# Substitutions at a nanobody's interface with a response regulator receiver protein

The starting design is a nanobody that rests its three CDR loops and part of its framework against helices and loops of a response regulator receiver protein from Niabella. Nothing here is measured: every structure and every change in binding is a model's prediction.

Target: MKTGKEIFIVDDDSIHRLLMSKLFARQNKGYKLDFFENGQKAMDVLETAIADNPSGIPDIILLDIEMPVMNGWQFMNKYRLLPPEIKDRISVYMVSSSFSDEDQERVKSYPEIVDYIVKPLRIEKIIELMN

Starting nanobody: DVQLVESGGGLVQAGGSLRLSCAASGFTFSTDVMYWGRQAPGKGREWVSGIDASDGITAYASSVKGRFTISRDNAKNTLYLQMNNLKPEDTALYYCAREIRRKQGEWVVFLSHWGQGTQVTVSS

Backbone model:
């Protein structure tokens, strides 16, 4: 069995998480998806993986901006303090339900963020992210 | 040109405390993310703690949470690590590091610039 990429999907919308599960499954590439309902739960797992389980470090984080407990920006402020060698292994994408000039400008202050994506994610974009 | 000089290490009994300092020069300290790392004999380097310049946000390796506190004084270009309740497992060369961000085409490469380190030895 071929091993696919591991993706953290950090989003408080259970319908969106289900949609993502179905879209990635259709690619039949053996993707491993981990779902988190807020930034804090994702950060806890990431910090544990750095210390104890390097195989649990994801290849990609799809990070929603609007979430309870720890939103996407709060997540990024903590994330930027992680070891450079770990951050170099992860591609972080900010995801939003609507266009915002302010959010797009704010992304530029985070070199850790690869790109800003407006929902819904289309199949073509998913293929692009995985390549 | 860029220099990171650690001090404050030494020999201490288990349960004791030490405060490490890192004097920085040759770059704009006040805007950079800074780290402490350590290397025990025969092991690779281990990240210990990081601190953001602008928000005062800190992060810690699980093995030191609650015992170590990272801080900085931007007016003095100095990074600190307060180490409490020290254990023999904390014995290591401790070094500060600066994150370097280099744009390479469409992506950013993250690198570390390390100091020489200061030895901490914790006896049982």
């Amino acid at each position: 069995m071929k091993t696919g990429k591991e993706i953290f999907i950090v989003d408080d919308d259970s319908i969106h998480r289900l949609l993502m599960s179905k879209l990635f499954a259709r690619q039949n590439k053996g993707y491993k998806l981990d779902f988190f309902e807020n930034g804090q739960k994702a950060m806890d797992v990431l910090e544990t993986a750095i210390a104890d389980n390097p195989s649990g470090i994801p290849d990609i984080i799809l990070l929603d901006i609007e979430m309870p407990v720890m939103n996407g920006w709060q997540f990024m402020n903590k994330y930027r303090l992680l070891p450079p060698e770990i951050k170099d292994r992860i591609s972080v994408y900010m995801v939003s339900s609507s266009f915002s000039d302010e959010d797009q400008e704010r992304v530029k202050s985070y070199p850790e963020i690869v790109d800003y994506i407006v929902k819904p994610l289309r199949i073509e974009k998913i293929i692009e992210l995985m390549n | 040109d860029v220099q990171l000089v650690e001090s404050g290490g030494g020999l201490v009994q288990a349960g004791g405390s030490l405060r490490l300092s890192c004097a920085a020069s040759g770059f704009t300290f006040s805007t950079d993310v800074m780290y402490w790392g350590r290397q025990a004999p025969g092991k690779g380097r281990e990240w210990v703690s990081g601190i953001d310049a602008s928000d005062g946000i800190t992060a810690y390796a699980s093995s030191v949470k609650g015992r170590f506190t990272i801080s900085r004084d931007n007016a003095k270009n100095t990074l600190y690590l307060q180490m409490n309740n020290l254990k023999p497992e904390d014995t290591a060369l401790y070094y500060c590091a600066r994150e370097i961000r280099r744009k390479q085409g469409e992506w950013v490469v993250f690198l570390s610039h390390w100091g020489q380190g200061t030895q901490v030895t914790v006896s049982s």

Numbering is sequential along each chain, not by an antibody scheme. The nanobody's Val33, Asp52, Ile57 and Ala59 gather around target Leu81, while Phe110 in CDR3 lies against target Pro84, Lys87, Pro111 and Glu112. Each variant is compared with its parent, the best design so far.

1. What happens with Tyr35 to Met, Glu99 to Leu and Ser112 to Met? Predicted affinity decreases sharply, and the variant cannot be placed reliably. In the parent, CDR1's Tyr35 hydrogen-bonds to the backbone of target Leu82, and CDR3's Glu99 forms a salt bridge with target Lys87. Their nonpolar replacements can do neither, which may explain the loss.

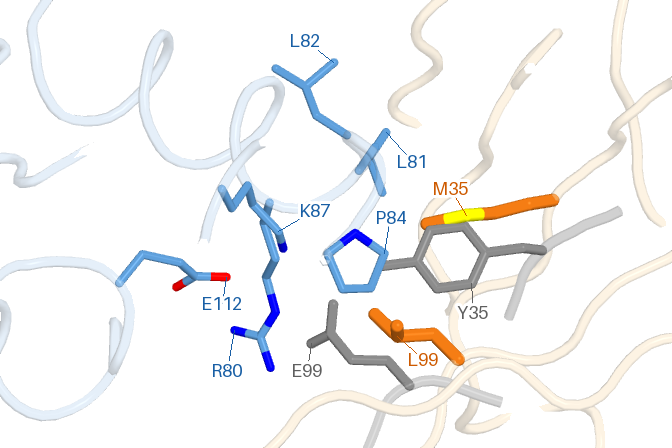
Tyr35 to Met and Glu99 to Leu near target Leu82 and Lys87, with old side chains gray, new ones orange and target residues blue. The close-ups each come from a single predicted structure, whose polar contacts are dashed; the text follows the consensus of the predictions, so the two can differ.

2. How do Ile57 to Val, Phe110 to Leu and Leu111 to Asn fare? They are predicted to weaken binding, and the pose becomes uncertain. CDR2's Ile57 covers target Asn77 and Leu81, and Phe110 spans a broad patch, so shrinking both plausibly loosens the fit.

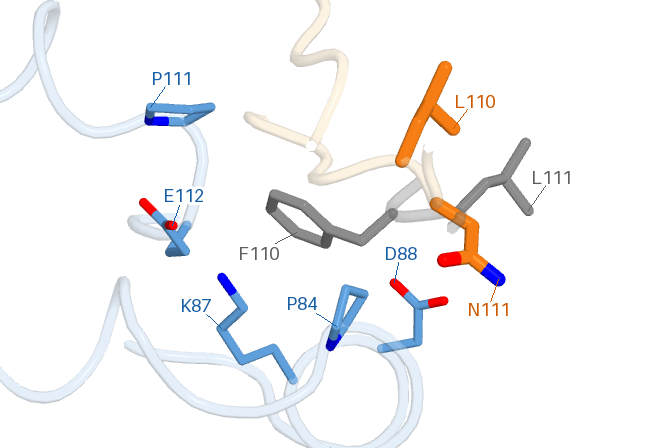
Phe110 to Leu and Leu111 to Asn near target Pro84 and Pro111.

3. What about Ile51 to Met and Asp52 to Met in CDR2? The predicted loss is large, with no dependable pose. Ile51 only grazes target Leu81, whereas Asp52 sits against it. A longer side chain might crowd that spot, though neither substitution is tested alone.

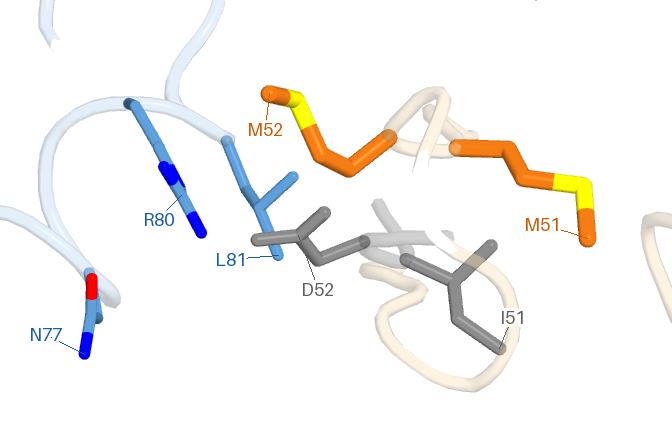
Ile51 to Met and Asp52 to Met near target Asn77 and Leu81.

4. What do Glu99 to Arg and Arg101 to Lys do in CDR3? They are predicted to weaken binding greatly, and no clear pose emerges. Lys101 preserves a charge, but Arg99 reverses one, probably turning attraction to target Lys87 into repulsion.

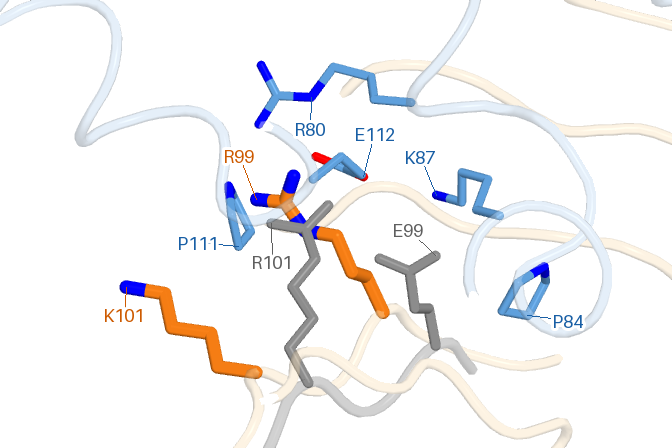
Glu99 to Arg and Arg101 to Lys near target Arg80 and Lys87.

5. How does CDR2 respond to Gly50 to Asp and Asp55 to Ser? Predicted affinity decreases steeply, leaving the placement unresolved. Asp55 has no lasting target contact, but Gly50 just reaches target Leu81. A charged side chain may fit poorly beside that leucine.

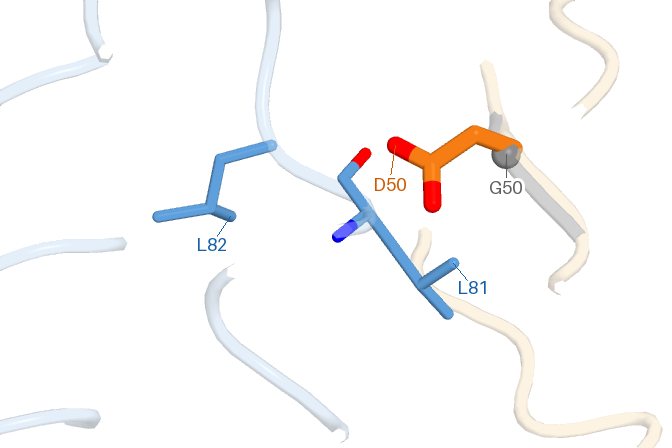
Gly50 to Asp, laid onto the parent's pose, near target Leu81 and Leu82.

6. What follows from Val108 to Lys and Ser112 to Met in CDR3? Predicted binding is about the same, so the parent stays. Lys108 hydrogen-bonds to the backbone of target Lys87 and Ile90, and Met112 settles against target Pro84. However, nanobody positions 108 and 110 both lose touch with target Pro111, perhaps offsetting the additions.

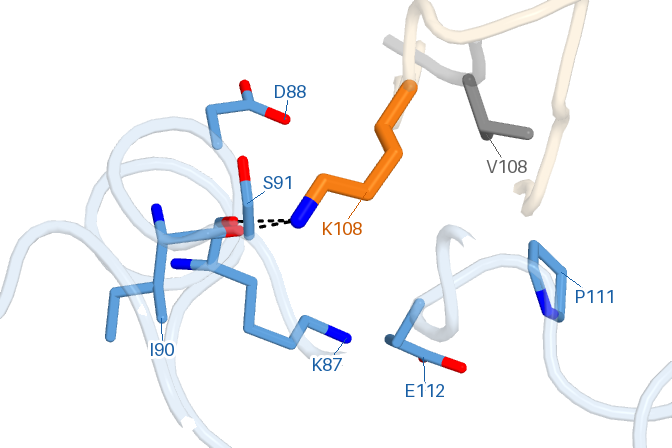
Val108 to Lys near target Lys87, Ile90 and Pro111.

7. What if Glu99 to Arg comes with Phe110 to Met? The result is a large predicted loss, without a trustworthy pose. The variant gives up both the acidic partner of target Lys87 and the aromatic ring lying against it. Either could be costly.

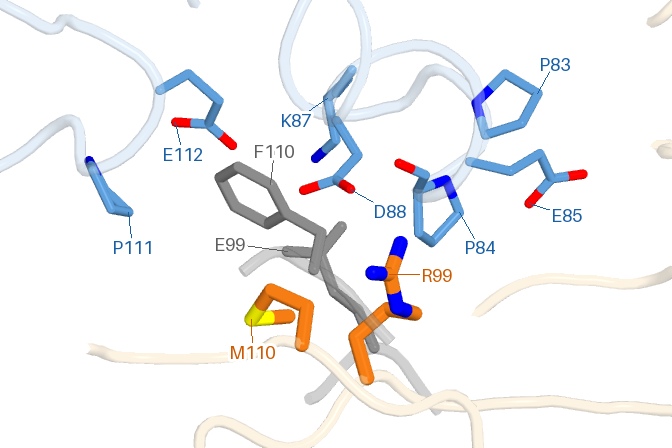
Glu99 to Arg and Phe110 to Met, laid onto the parent's pose, near target Pro84 and Lys87.

8. How do Tyr35 to Ser and Asp52 to Gln compare with the parent? Predicted affinity decreases greatly, and the pose is in doubt. Serine is probably too short to replace tyrosine against target Leu82 and Pro84, while glutamine adds length beside target Leu81.

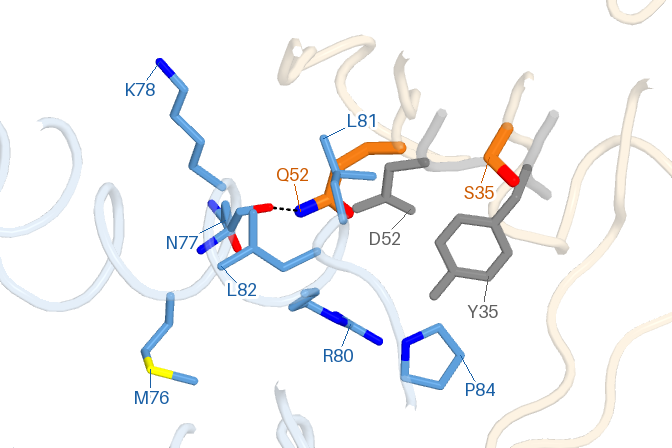
Tyr35 to Ser and Asp52 to Gln near target Leu81, Leu82 and Pro84.

9. What comes of Val33 to Ile, Val109 to Thr and Leu111 to Arg? A large predicted gain makes this the new parent. In CDR1, the larger Ile33 reaches target Arg80 as well as Leu81. In CDR3, Arg111 forms a salt bridge with target Asp88, which Thr109 only brushes, and Ser112 gains a backbone hydrogen bond to target Glu85. Fuller packing and charge pairing may both contribute.

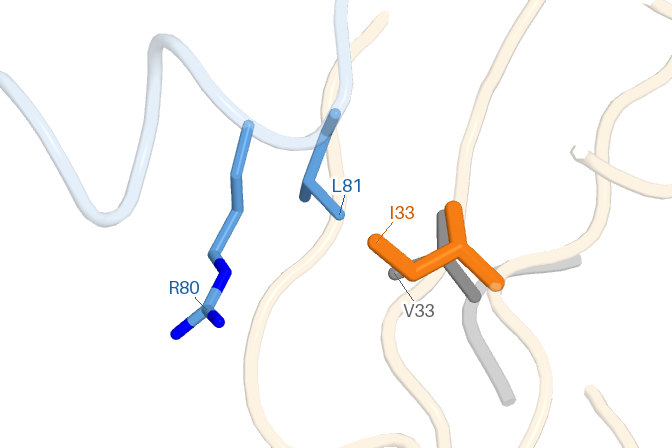
Val33 to Ile near target Arg80 and Leu81.

10. What is the effect of Arg101 to His and Arg111 to Lys? Predicted affinity is essentially unchanged, and the parent is kept. His101 stays against target Pro111 and removes a positive charge near target Arg80, but Lys111 misses the salt bridge to target Asp88. The two effects may cancel.

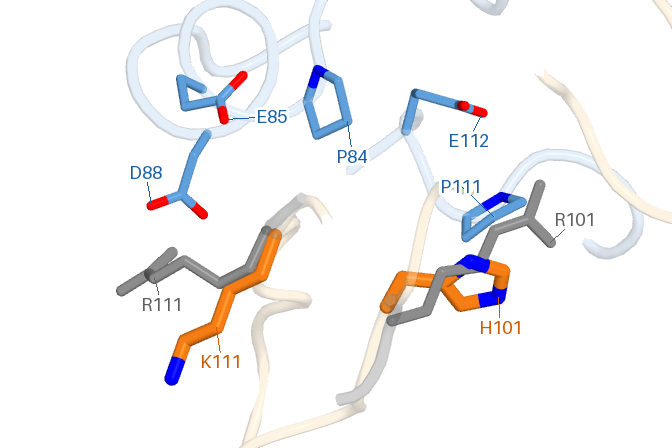
Arg101 to His and Arg111 to Lys near target Asp88 and Pro111.

11. Where do Thr109 to Glu and Ser112 to Gly lead? They are predicted to weaken binding severely, and no pose is convincing. Glu109 would bring negative charge near target Asp88. Glycine removes the hydroxyl that bonds to target Glu85 and may also make CDR3 too flexible.

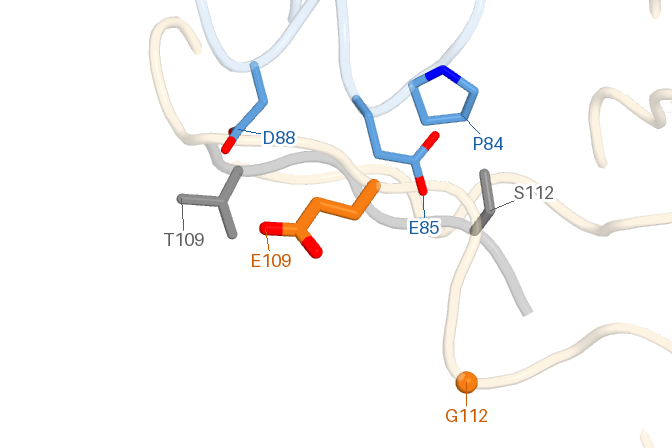
Thr109 to Glu and Ser112 to Gly, laid onto the parent's pose, near target Glu85 and Asp88.

12. What about Tyr35 to Phe, Glu99 to Asp and Arg111 to Glu? This is a predicted loss, and the pose shifts. Phe35 lacks the hydroxyl that bonded to target Leu82, Asp99 no longer pairs with target Lys87, and Glu111 loses hold of target Asp88. The nanobody's Arg101 pairs with that aspartate instead, apparently without making up the difference.

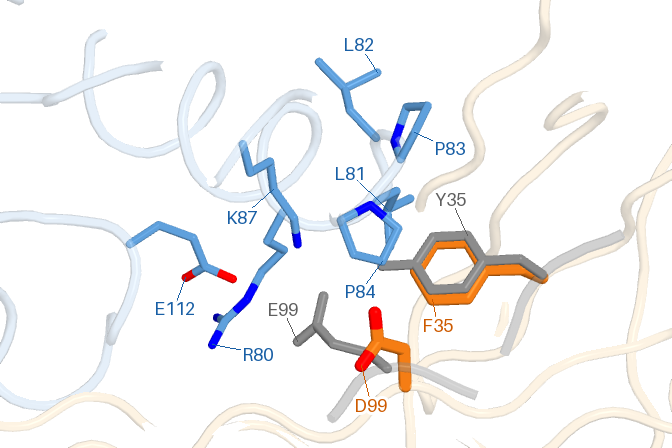
Tyr35 to Phe and Glu99 to Asp near target Leu82 and Lys87.

13. How does Glu99 to Asp fare alongside Ser112 to Ala? Predicted affinity decreases. The shorter Asp99 keeps the salt bridge to target Lys87 but no longer rests on target Pro84, and Ala112 loses the hydrogen bonding to target Glu85. The loss cannot be assigned to either alone.

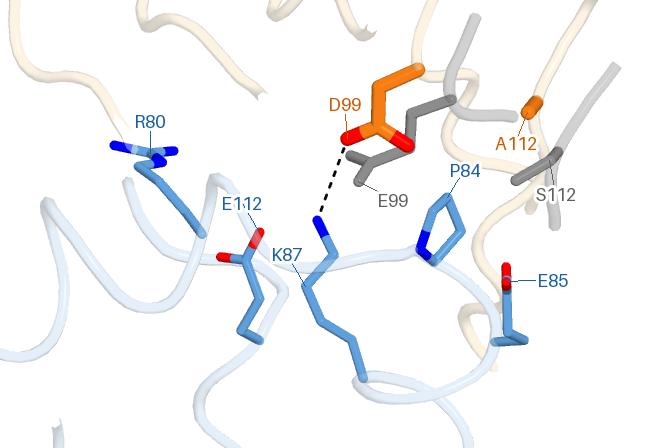
Glu99 to Asp and Ser112 to Ala near target Pro84, Glu85 and Lys87.

14. What do Trp107 to Arg and Ser112 to Pro bring to CDR3? They are predicted to strengthen binding, and both are carried forward. Trp107 has no stable target contact, whereas Arg107 hydrogen-bonds to target Ser91 and the backbone of target Ile90. Pro112 trades bonding to target Glu85 for nonpolar contact with target Pro84, suggesting that the serine's bonds are replaceable.

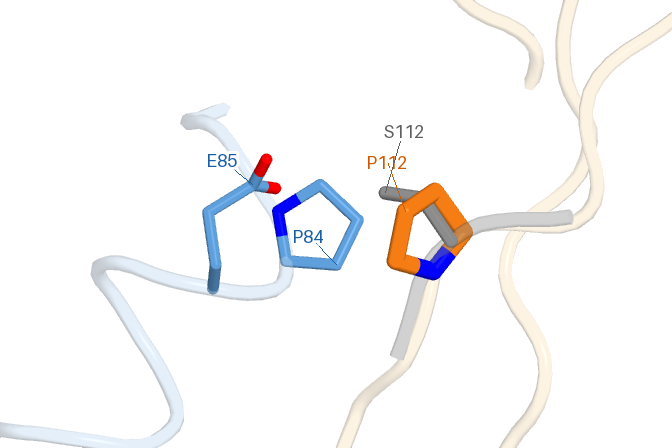
Ser112 to Pro near target Pro84 and Glu85.

15. What happens with Arg101 to Val and Pro112 to Ala? The outcome is a predicted gain, and both are kept. Val101 preserves contact with target Pro111, but Ala112 only skims target Pro84, and Arg107 loses its hydrogen bond to target Ser91. These contacts do not explain the gain, though shedding positive charge near the target's basic residues might help.

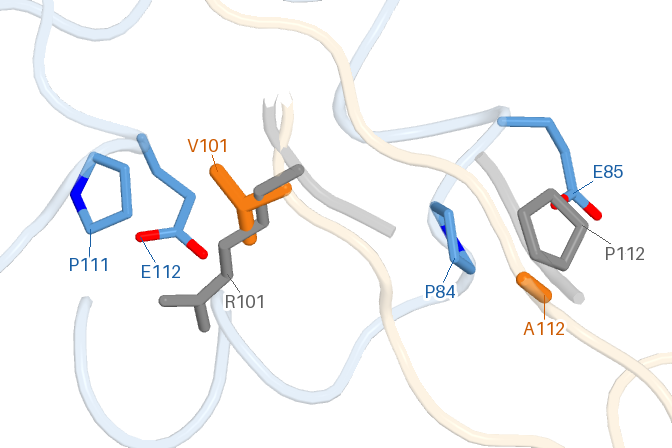
Arg101 to Val and Pro112 to Ala near target Pro84 and Pro111.

That last variant is the best overall, with a large predicted gain over the start. It carries Val33 to Ile, Arg101 to Val, Trp107 to Arg, Val109 to Thr, Leu111 to Arg and Ser112 to Ala.

Final nanobody: DVQLVESGGGLVQAGGSLRLSCAASGFTFSTDIMYWGRQAPGKGREWVSGIDASDGITAYASSVKGRFTISRDNAKNTLYLQMNNLKPEDTALYYCAREIVRKQGERVTFRAHWGQGTQVTVSS

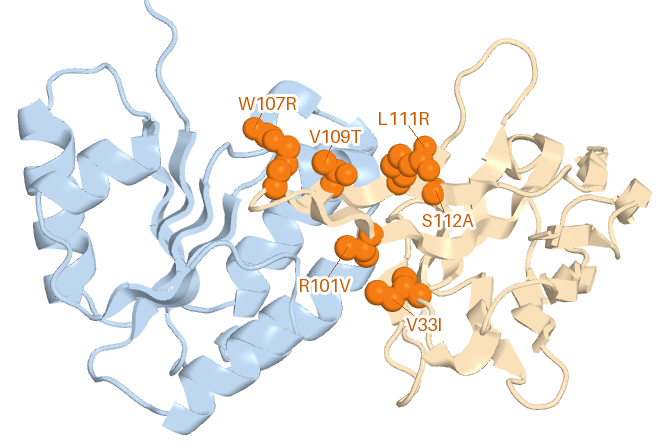
The final complex, with the target pale blue, the nanobody pale orange and side chains that differ from the start as orange spheres.

The predictions favor a largely nonpolar grip on target Leu81 through Pro84, supplied in the confidently modelled final complex by the nanobody's Ile33, Tyr35, Trp47, Ile57, Ala59 and Phe110. Its Val101, Val108 and Phe110 cover target Pro111. Polar anchors complete the interface: Tyr35 bonds to the backbone of target Leu82, Thr58's backbone bonds to target Lys78, Lys65 pairs with target Glu47, and Glu99 with target Lys87. Arginines at nanobody positions 107 and 111 accompany predicted gains, but neither is tested alone or ranks among the final design's main contacts.

On the nanobody, the predictions favor keeping tyrosine at 35, glutamate at 99 and phenylalanine at 110, with more freedom at 112. They disfavor longer side chains at 52 and acids at 50, 109 or 111. Because every variant combines substitutions, each of these preferences remains an inference.